# Antibody Fv designs against a UPF0147 family protein

The target, a UPF0147 family protein from Candidatus Woesearchaeota archaeon: MVGKKQVDQVIEFLSDLKEESGVPKNVKSKIQEIINSLHDRSDISIKINKALTNLEEIADDANMQSYTRTQIWNVISLLEKLAC

The starting Fv, numbered sequentially along each chain: VH: QVQLQQPGAELVKPGASVKLSCKASGYTFTSYIMHWVKQRPGHGLEWIGEIDLEEGTVNYNEKIQKKATLTADKSSSTAFMQLSSLTSEDSAVYYCARSRLSTFGDVWGAGTTVTVSS VL: DILLTQSPAILSVSPGERVSFSCRASQSVYFFLHWYQQRTNGSPRLLIKYAPGLHSGIPSRFSGSGSGTDFTLSINSVESEDIANYYCQQGGFDRVTFGSGTKLEIK

Modelled complex:
């Protein structure tokens, strides 16, 4: 169901997103922490659930631009589907 | 420098087969997936299939008539597509493109123009 | 299969104008939407990956946006070298599909 390839696709997307113009430094750092947790050698399901917890936390960040927030929710939605 | 080298043209007769090559250089061949894409004159881009060069797994576009067989030679870093039972509808430019995660092609060959003519 | 509908088929603009290309997917592709430029007699060139991701070496006048089913490629100031066909493409879980393309012309 969920494989290393899908996790690597999310990592690649998040790496691009954090470098977008207008992303605040605190949001960039939080996205990097999520990327680091997805690189963890834990079971894929553990990585996904940890990433979901962290993504949901930053999705409430008031400093985030509307576009960036929408993309964070898209990652959350995708990871929730993959976790099933 | 990352490159995918394809021969420029192939002239073939109806009913015959042709084997198209895509020689990779400048990167680790087996770390990427190779895609093949068809473009007929006046038409858009049509995905034919992909080969995972590490595992050897092949996936084809099931929505079109199967004409293609995808193979590779790891020792020469060359991907191949054999097209069989050619008709005039197979006259097109055929591209190879690499993809690390099977999402998008970041490097493309220049394409091989296949002309099927009696 | 996921159908990608690009509109309009032809865009005709003057140099320096902002232009936008539309791509609509028949079902959600999340952020797995990518954009290519193809000049006459050229091979496709990756411009945008993962909806907004500018590919390395692509001029900053190109940008992408959207998610789910509705996606946009934009050029904020069109240059003569931008005359080409533009294709959207989805891929990430299964089969790759391309949009029908939009031709950019300069008046």
């Amino acid at each position: 169901m969920v494989g290393k390839k899908q996790v690597d696709q999310v990592i690649e997307f998040l790496s691009d997103l954090k470098e977008e113009s207008g992303v605040p430094k605190n949001v960039k750092s939080k996205i990097q922490e999520i990327i680091n947790s997805l690189h963890d050698r834990s079971d894929i399901s553990i990585k996904i659930n940890k990433a979901l917890t962290n993504l949901e936390e930053i999705a409430d960040d008031a400093n985030m631009q509307s576009y960036t927030r929408t993309q964070i929710w898209n990652v959350i939605s995708l990871l929730e589907k993959l976790a099933c | 420098q990352v490159q995918l080298q394809q021969p420029g043209a192939e002239l073939v007769k109806p009913g015959a087969s042709v084997k198209l090559s895509c020689k990779a250089s400048g990167y680790t061949f087996t770390s990427y997936i190779m895609h093949w894409v068809k473009q007929r004159p006046g038409h858009g881009l049509e995905w034919i299939g992909e080969i995972d060069l590490e595992e050897g797994t092949v996936n084809y576009n099931e929505k079109i008539q199967k004409k293609a067989t995808l193979t590779a030679d790891k020792s020469s870093s060359t991907a191949f597509m054999q097209l069989s039972s050619l008709t005039s509808e197979d006259s097109a430019v055929y591209y190879c493109a690499r993809s690390r995660l099977s999402t998008f092609g970041d490097v493309w060959g220049a394409g091989t123009t296949v002309t099927v003519s009696s | 299969d996921i159908l990608l509908t690009q509109s309009p088929a032809i865009l005709s603009v003057s140099p320096g104008e902002r232009v936008s290309f539309s791509c609509r997917a028949s079902q959600s592709v999340y952020f797995f939407l990518h954009w290519y430029q193809q000049r006459t007699n050229g091979s496709p060139r990756l411009l945008i990956k993962y909806a907004p991701g500018l590919h390395s070496g692509i001029p900053s006048r190109f940008s992408g946006s959207g998610s789910g089913t509705d996606f946009t490629l934009s050029i904020n100031s069109v240059e003569s070298e931008d005359i080409a066909n533009y294709y959207c493409q989805q891929g990430g879980f299964d089969r790759v599909t391309f949009g029908s393309g939009t031709k950019l012309e300069i008046k």

All structures and binding outcomes here are predictions, with no affinity measurements behind them.

## VH Val101 and VL Phe92

Valine in place of VH Leu101, with phenylalanine in place of VL Gly92, strengthened the modelled interaction and became the baseline. In CDR-H3, valine kept leucine's packing against target Asp8 and Glu12 but gave up Gln9. In CDR-L3, Phe92 packed against target Gln6 and Leu78, and its backbone hydrogen bond went to Gln6 instead of Gln9. The ring plausibly filled empty space, but the pose also shifted and neither edit was tested alone.

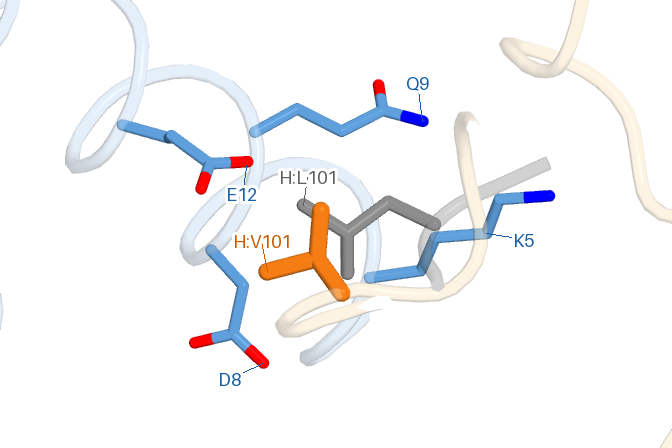
Valine in place of VH Leu101 near target Asp8, Gln9 and Glu12, with the old side chain gray, the new one orange and target residues blue. Dashes in these pictures mark polar contacts in a single prediction; the text counts only contacts that most of the models share.

## VH Ala102 and VL Asn91

The design with alanine in place of VH Ser102 and asparagine in place of VL Gly91 scored above the baseline and replaced it. Serine had only grazed the target, whereas alanine packed against Gln9 and Glu12 and bonded to Glu12 through its backbone. Asn91 kept glycine's backbone bonds to target Lys5 and Gln9. VL Tyr50 switched its hydrogen bond from target Glu12 to Asp16, which lost its salt bridge to VL Lys49. Closer seating of CDR-H3 may explain the gain.

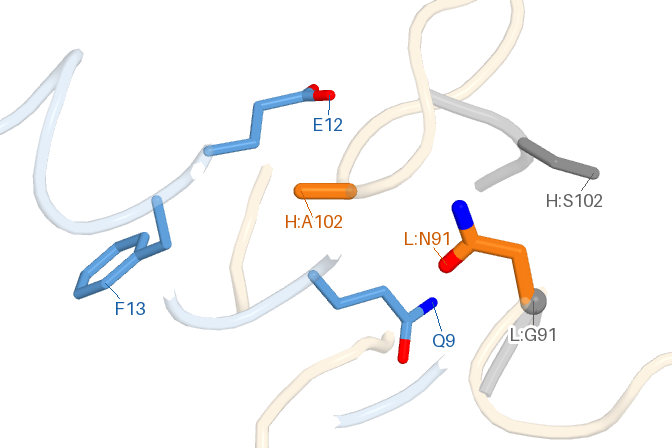
Alanine in place of VH Ser102 and asparagine in place of VL Gly91, with target Gln9, Glu12 and Phe13 and the old binder overlaid on the new pose.

## VH Ile100 and VL Lys50

Isoleucine in place of VH Arg100, with lysine in place of VL Tyr50, was computed to be highly unfavorable and was discarded. No reliable pose emerged. Arginine had formed a salt bridge with target Glu12, which isoleucine cannot make, and the CDR-L2 tyrosine had packed against target Phe13 while bonding to Asp16. Either loss could have mattered.

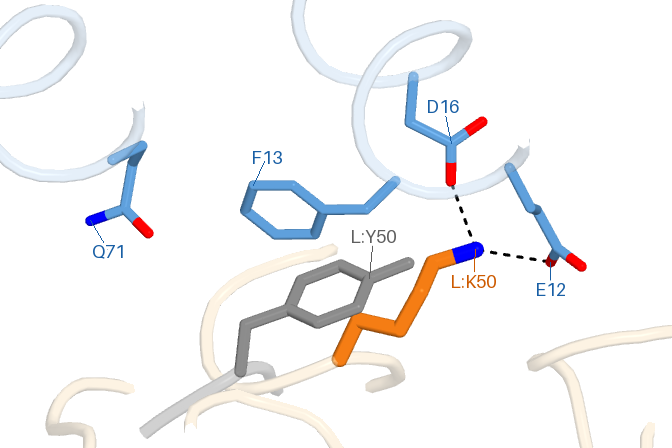
Lysine in place of VL Tyr50, with target Glu12, Phe13, Asp16 and Gln71.

## VL Met52

With methionine in place of VL Pro52, the design was expected to be a stronger binder and became the baseline. Proline had packed only against target Tyr67, while methionine also reached Thr70 and Gln71. Its longer, flexible side chain probably let CDR-L2 cover more of that helix.

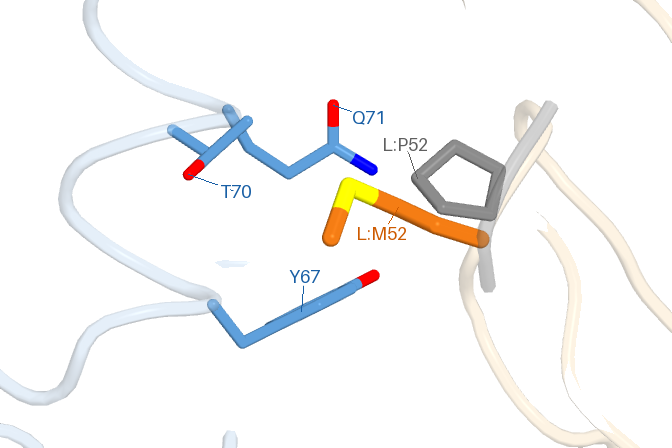
Methionine in place of VL Pro52, beside target Tyr67, Thr70 and Gln71.

## VL Gly30 and Pro31

Glycine in place of VL Tyr30 and proline in place of VL Phe31 made the modelled interaction stronger, and both were carried forward. Position 30 gave up its packing against target Leu78 and Lys81, while proline kept Phe13 and Asn74 but lost Val75. In exchange, VL Phe32 gained target Val10 and Phe13, and framework VL Ser67 hydrogen-bonded to target Asn74. Trimming CDR-L1 apparently let these neighbors settle closer.

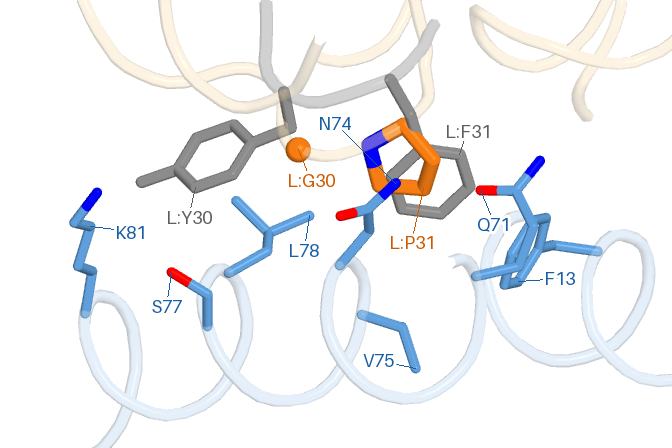
Glycine in place of VL Tyr30 and proline in place of VL Phe31, near target Phe13, Asn74, Val75, Leu78 and Lys81.

## VL Gln28 and Trp32

Glutamine in place of VL Ser28, with tryptophan in place of VL Phe32, scored below the baseline and was dropped. Glutamine made a new hydrogen bond to target Ser77, and tryptophan added Val75 to phenylalanine's partners. However, VL Ser67 lost target Asn74 and VL Phe92 lost Gln9. The added bulk may have displaced contacts worth more than those gained.

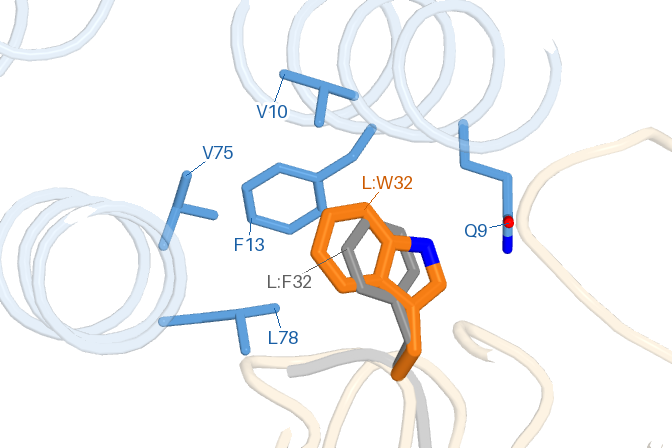
Tryptophan in place of VL Phe32, among target Gln9, Val10, Phe13, Val75 and Leu78.

## VL Leu32 and Asn50

Leucine in place of VL Phe32 and asparagine in place of VL Tyr50 greatly weakened the modelled interaction, so the baseline stood. Leucine kept target Gln9 but missed the hydrophobic patch of Val10, Phe13 and Leu78. Asparagine retained Phe13 and a backbone bond to Gln71 but lost Asp16. Both replacements were probably too short.

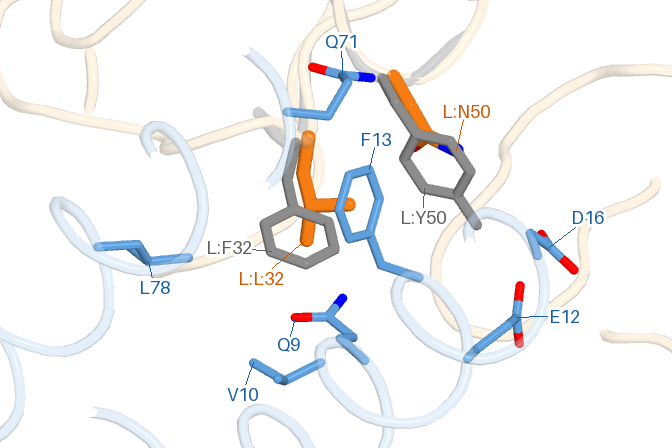
Leucine in place of VL Phe32 and asparagine in place of VL Tyr50, with target Gln9, Val10, Phe13, Asp16 and Leu78.

## VH Tyr33

Tyrosine in place of VH Ile33 scored about level with the baseline and was not kept. Isoleucine had made no lasting target contact, and tyrosine only brushed Lys5, which VH Val101 now packed against. This CDR-H1 position seemed too peripheral to contribute much.

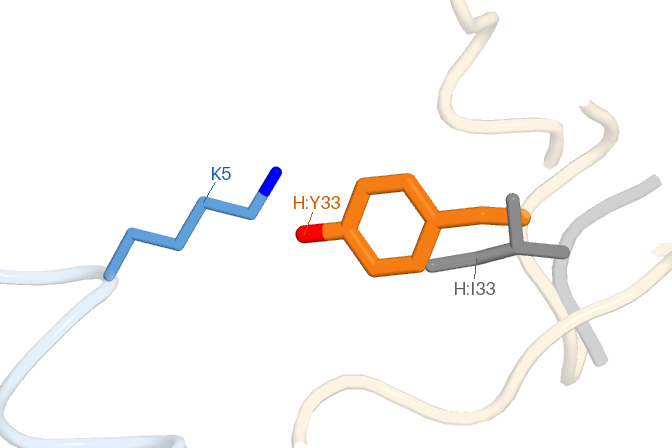
Tyrosine in place of VH Ile33, near target Lys5.

## VH Gly99

Glycine in place of VH Ser99 left the modelled interaction essentially unchanged, and serine stayed. Neither residue contacted the target consistently, and any added flexibility in CDR-H3 had no evident effect.

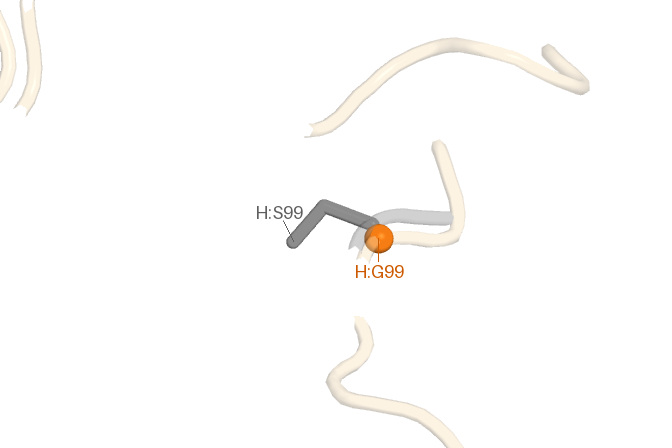
Glycine in place of VH Ser99, with no target residue close enough to draw.

## VH Ser100 and VL Leu92

With serine in place of VH Arg100 and leucine in place of VL Phe92, the design was expected to be a much weaker binder and was set aside. Serine lost the salt bridge to target Glu12. Leucine held only Leu78, where phenylalanine had also covered Gln6, Gln9 and Leu82. Losing both a charge pair and broad packing likely hurt, though their shares could not be separated.

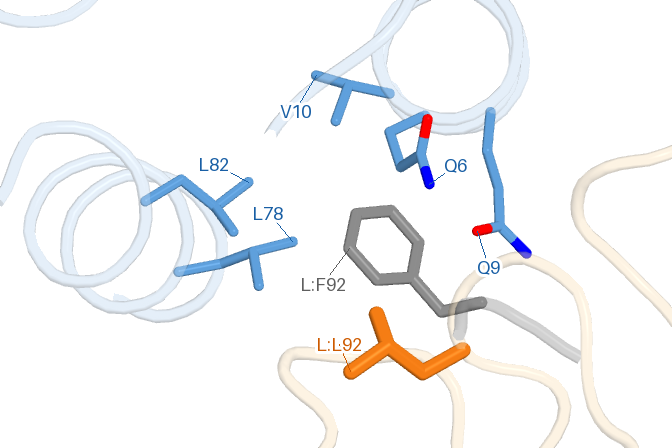
Leucine in place of VL Phe92, with target Gln6, Gln9, Val10, Leu78 and Leu82.

## VH Ile101

Isoleucine in place of VH Val101 was computed to be roughly neutral, so valine remained. Packing moved from target Asp8 and Gln9 to Gln9 and Glu12, and a backbone bond to Gln9 joined the one to Glu12. The site appeared to accept either branched side chain.

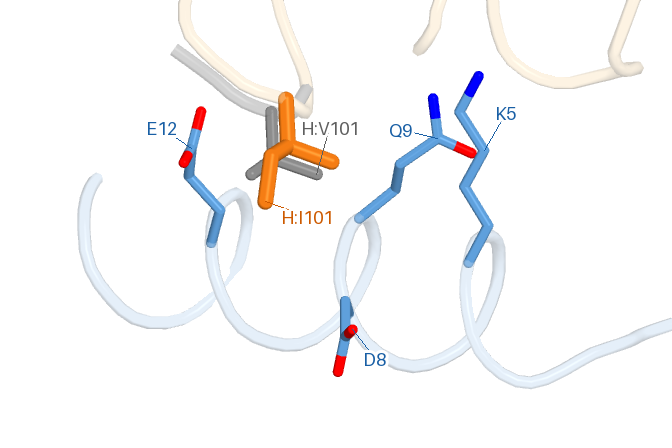
Isoleucine in place of VH Val101, beside target Asp8, Gln9 and Glu12.

## VL Ser50

Serine in place of VL Tyr50 weakened the modelled interaction and was not adopted. It kept target Phe13 and the backbone bond to Gln71 but lost Asp16, and VH residues 100 to 102 each lost some packing. This single edit suggested that a hydroxyl needs tyrosine's reach to engage Asp16, and that the ring may help position CDR-H3.

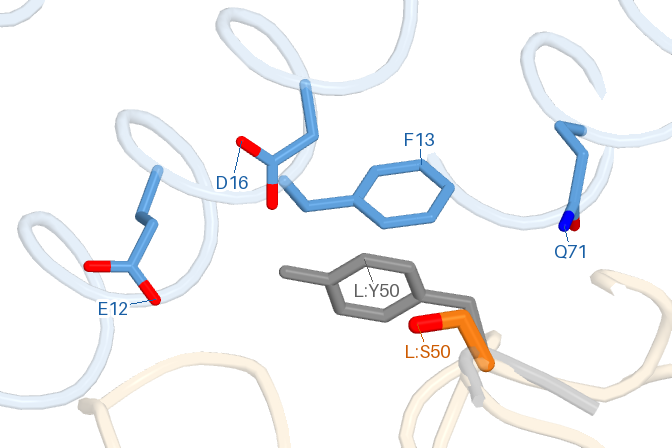
Serine in place of VL Tyr50, with target Glu12, Phe13, Asp16 and Gln71.

## VL Tyr30 and Asn50

Tyrosine in place of VL Gly30, with asparagine in place of VL Tyr50, scored far below the baseline and was rejected. Tyr30 bonded to target Gln71 and packed against it and Asn74. Asn50 kept only Phe13, losing Asp16 and Gln71, while VL Pro31 lost Asn74 and CDR-H3 loosened from Glu12. The new ring's contacts evidently did not compensate.

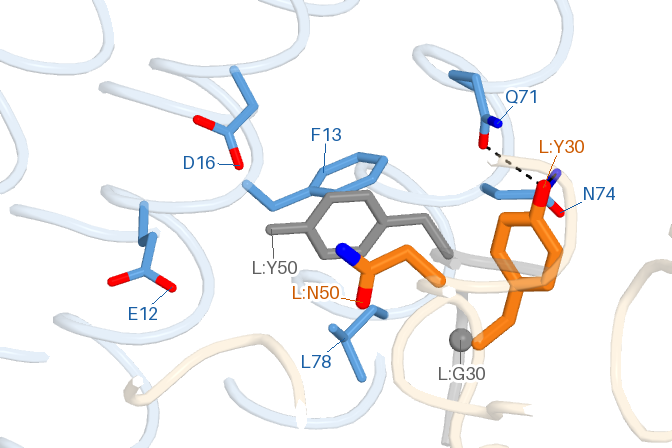
Tyrosine in place of VL Gly30 and asparagine in place of VL Tyr50, with target Phe13, Asp16, Gln71 and Asn74.

## VL Tyr30 and Tyr31

Tyrosines in place of VL Gly30 and VL Pro31 were computed to be strongly unfavorable, leaving the baseline as it was. Tyr30 packed against target Leu78 and Lys81, but Tyr31 kept only Asn74 and lost Phe13. VL Phe32 lost target Val10, and VL Ser67 lost Asn74. This undid much of the earlier gain from trimming the loop, again suggesting that paired rings here hold their neighbors off the target.

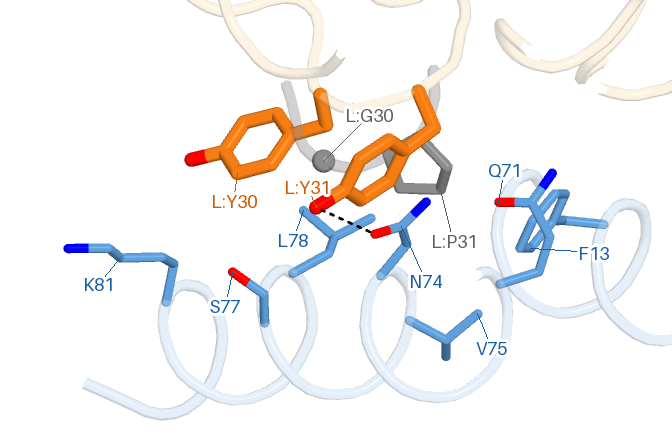
Tyrosines in place of VL Gly30 and Pro31, near target Phe13, Asn74, Leu78 and Lys81.

## VL Asn32

Asparagine in place of VL Phe32 gave a design expected to bind far more weakly, and it was not retained. Packing against target Gln9, Val10, Phe13 and Leu78 shrank to a glancing contact with Leu78, and VL Tyr50 lost its bond to target Asp16. A small polar amide was probably a poor match for this largely hydrophobic patch.

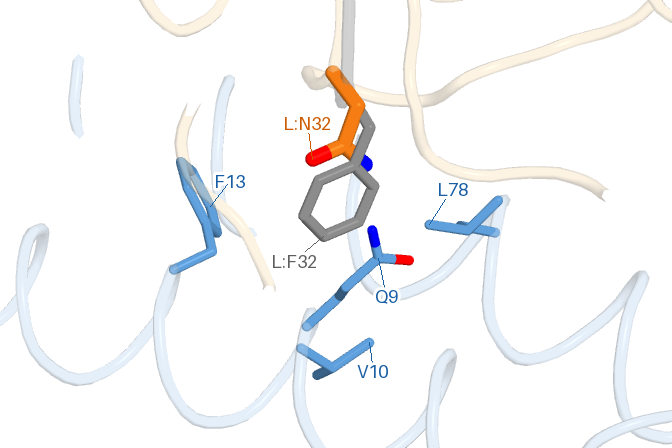
Asparagine in place of VL Phe32, with target Gln9, Val10, Phe13 and Leu78.

## The final design

The best design carried VH Val101 and Ala102 with VL Gly30, Pro31, Met52, Asn91 and Phe92. It scored far above the start, with a confidently predicted interface.

Its sequence: VH: QVQLQQPGAELVKPGASVKLSCKASGYTFTSYIMHWVKQRPGHGLEWIGEIDLEEGTVNYNEKIQKKATLTADKSSSTAFMQLSSLTSEDSAVYYCARSRVATFGDVWGAGTTVTVSS VL: DILLTQSPAILSVSPGERVSFSCRASQSVGPFLHWYQQRTNGSPRLLIKYAMGLHSGIPSRFSGSGSGTDFTLSINSVESEDIANYYCQQNFFDRVTFGSGTKLEIK

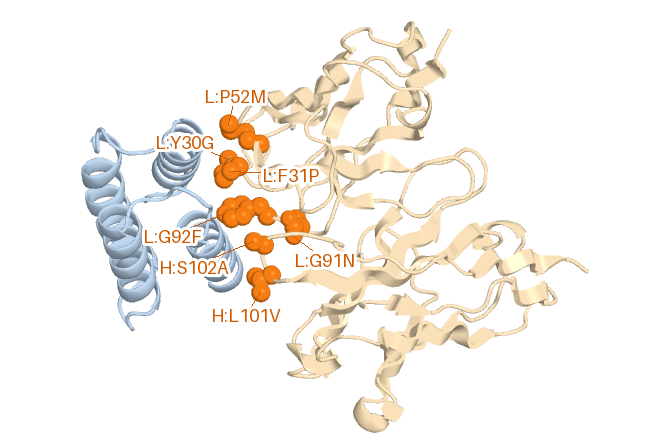
The final complex, with the target pale blue, the binder pale orange and side chains that differ from the start as orange spheres.

## What this target wants

The predictions favor phenylalanine at VL 32, against target Val10, Phe13 and Leu78, and tyrosine at VL 50, covering Phe13 and bonding to Asp16. Single edits support both, as they do methionine at VL 52 against target Tyr67 and Thr70.

On evidence from paired edits, they also favor arginine at VH 100 for target Glu12, phenylalanine at VL 92 across Gln6, Gln9, Leu78 and Leu82, and compact residues at VL 30 and 31, which seem to let VL Ser67 reach target Asn74. Valine or isoleucine suits VH 101. Ala102 in VH and Asn91 in VL, introduced together, offer backbone bonds to target Glu12 and Gln9 respectively.

The models argue against shrinking VL Phe32 or Tyr50, removing the arginine, or crowding CDR-L1 with larger side chains, even when those add contacts of their own. The edits tried at VH 33 and 99 offered no predicted gain.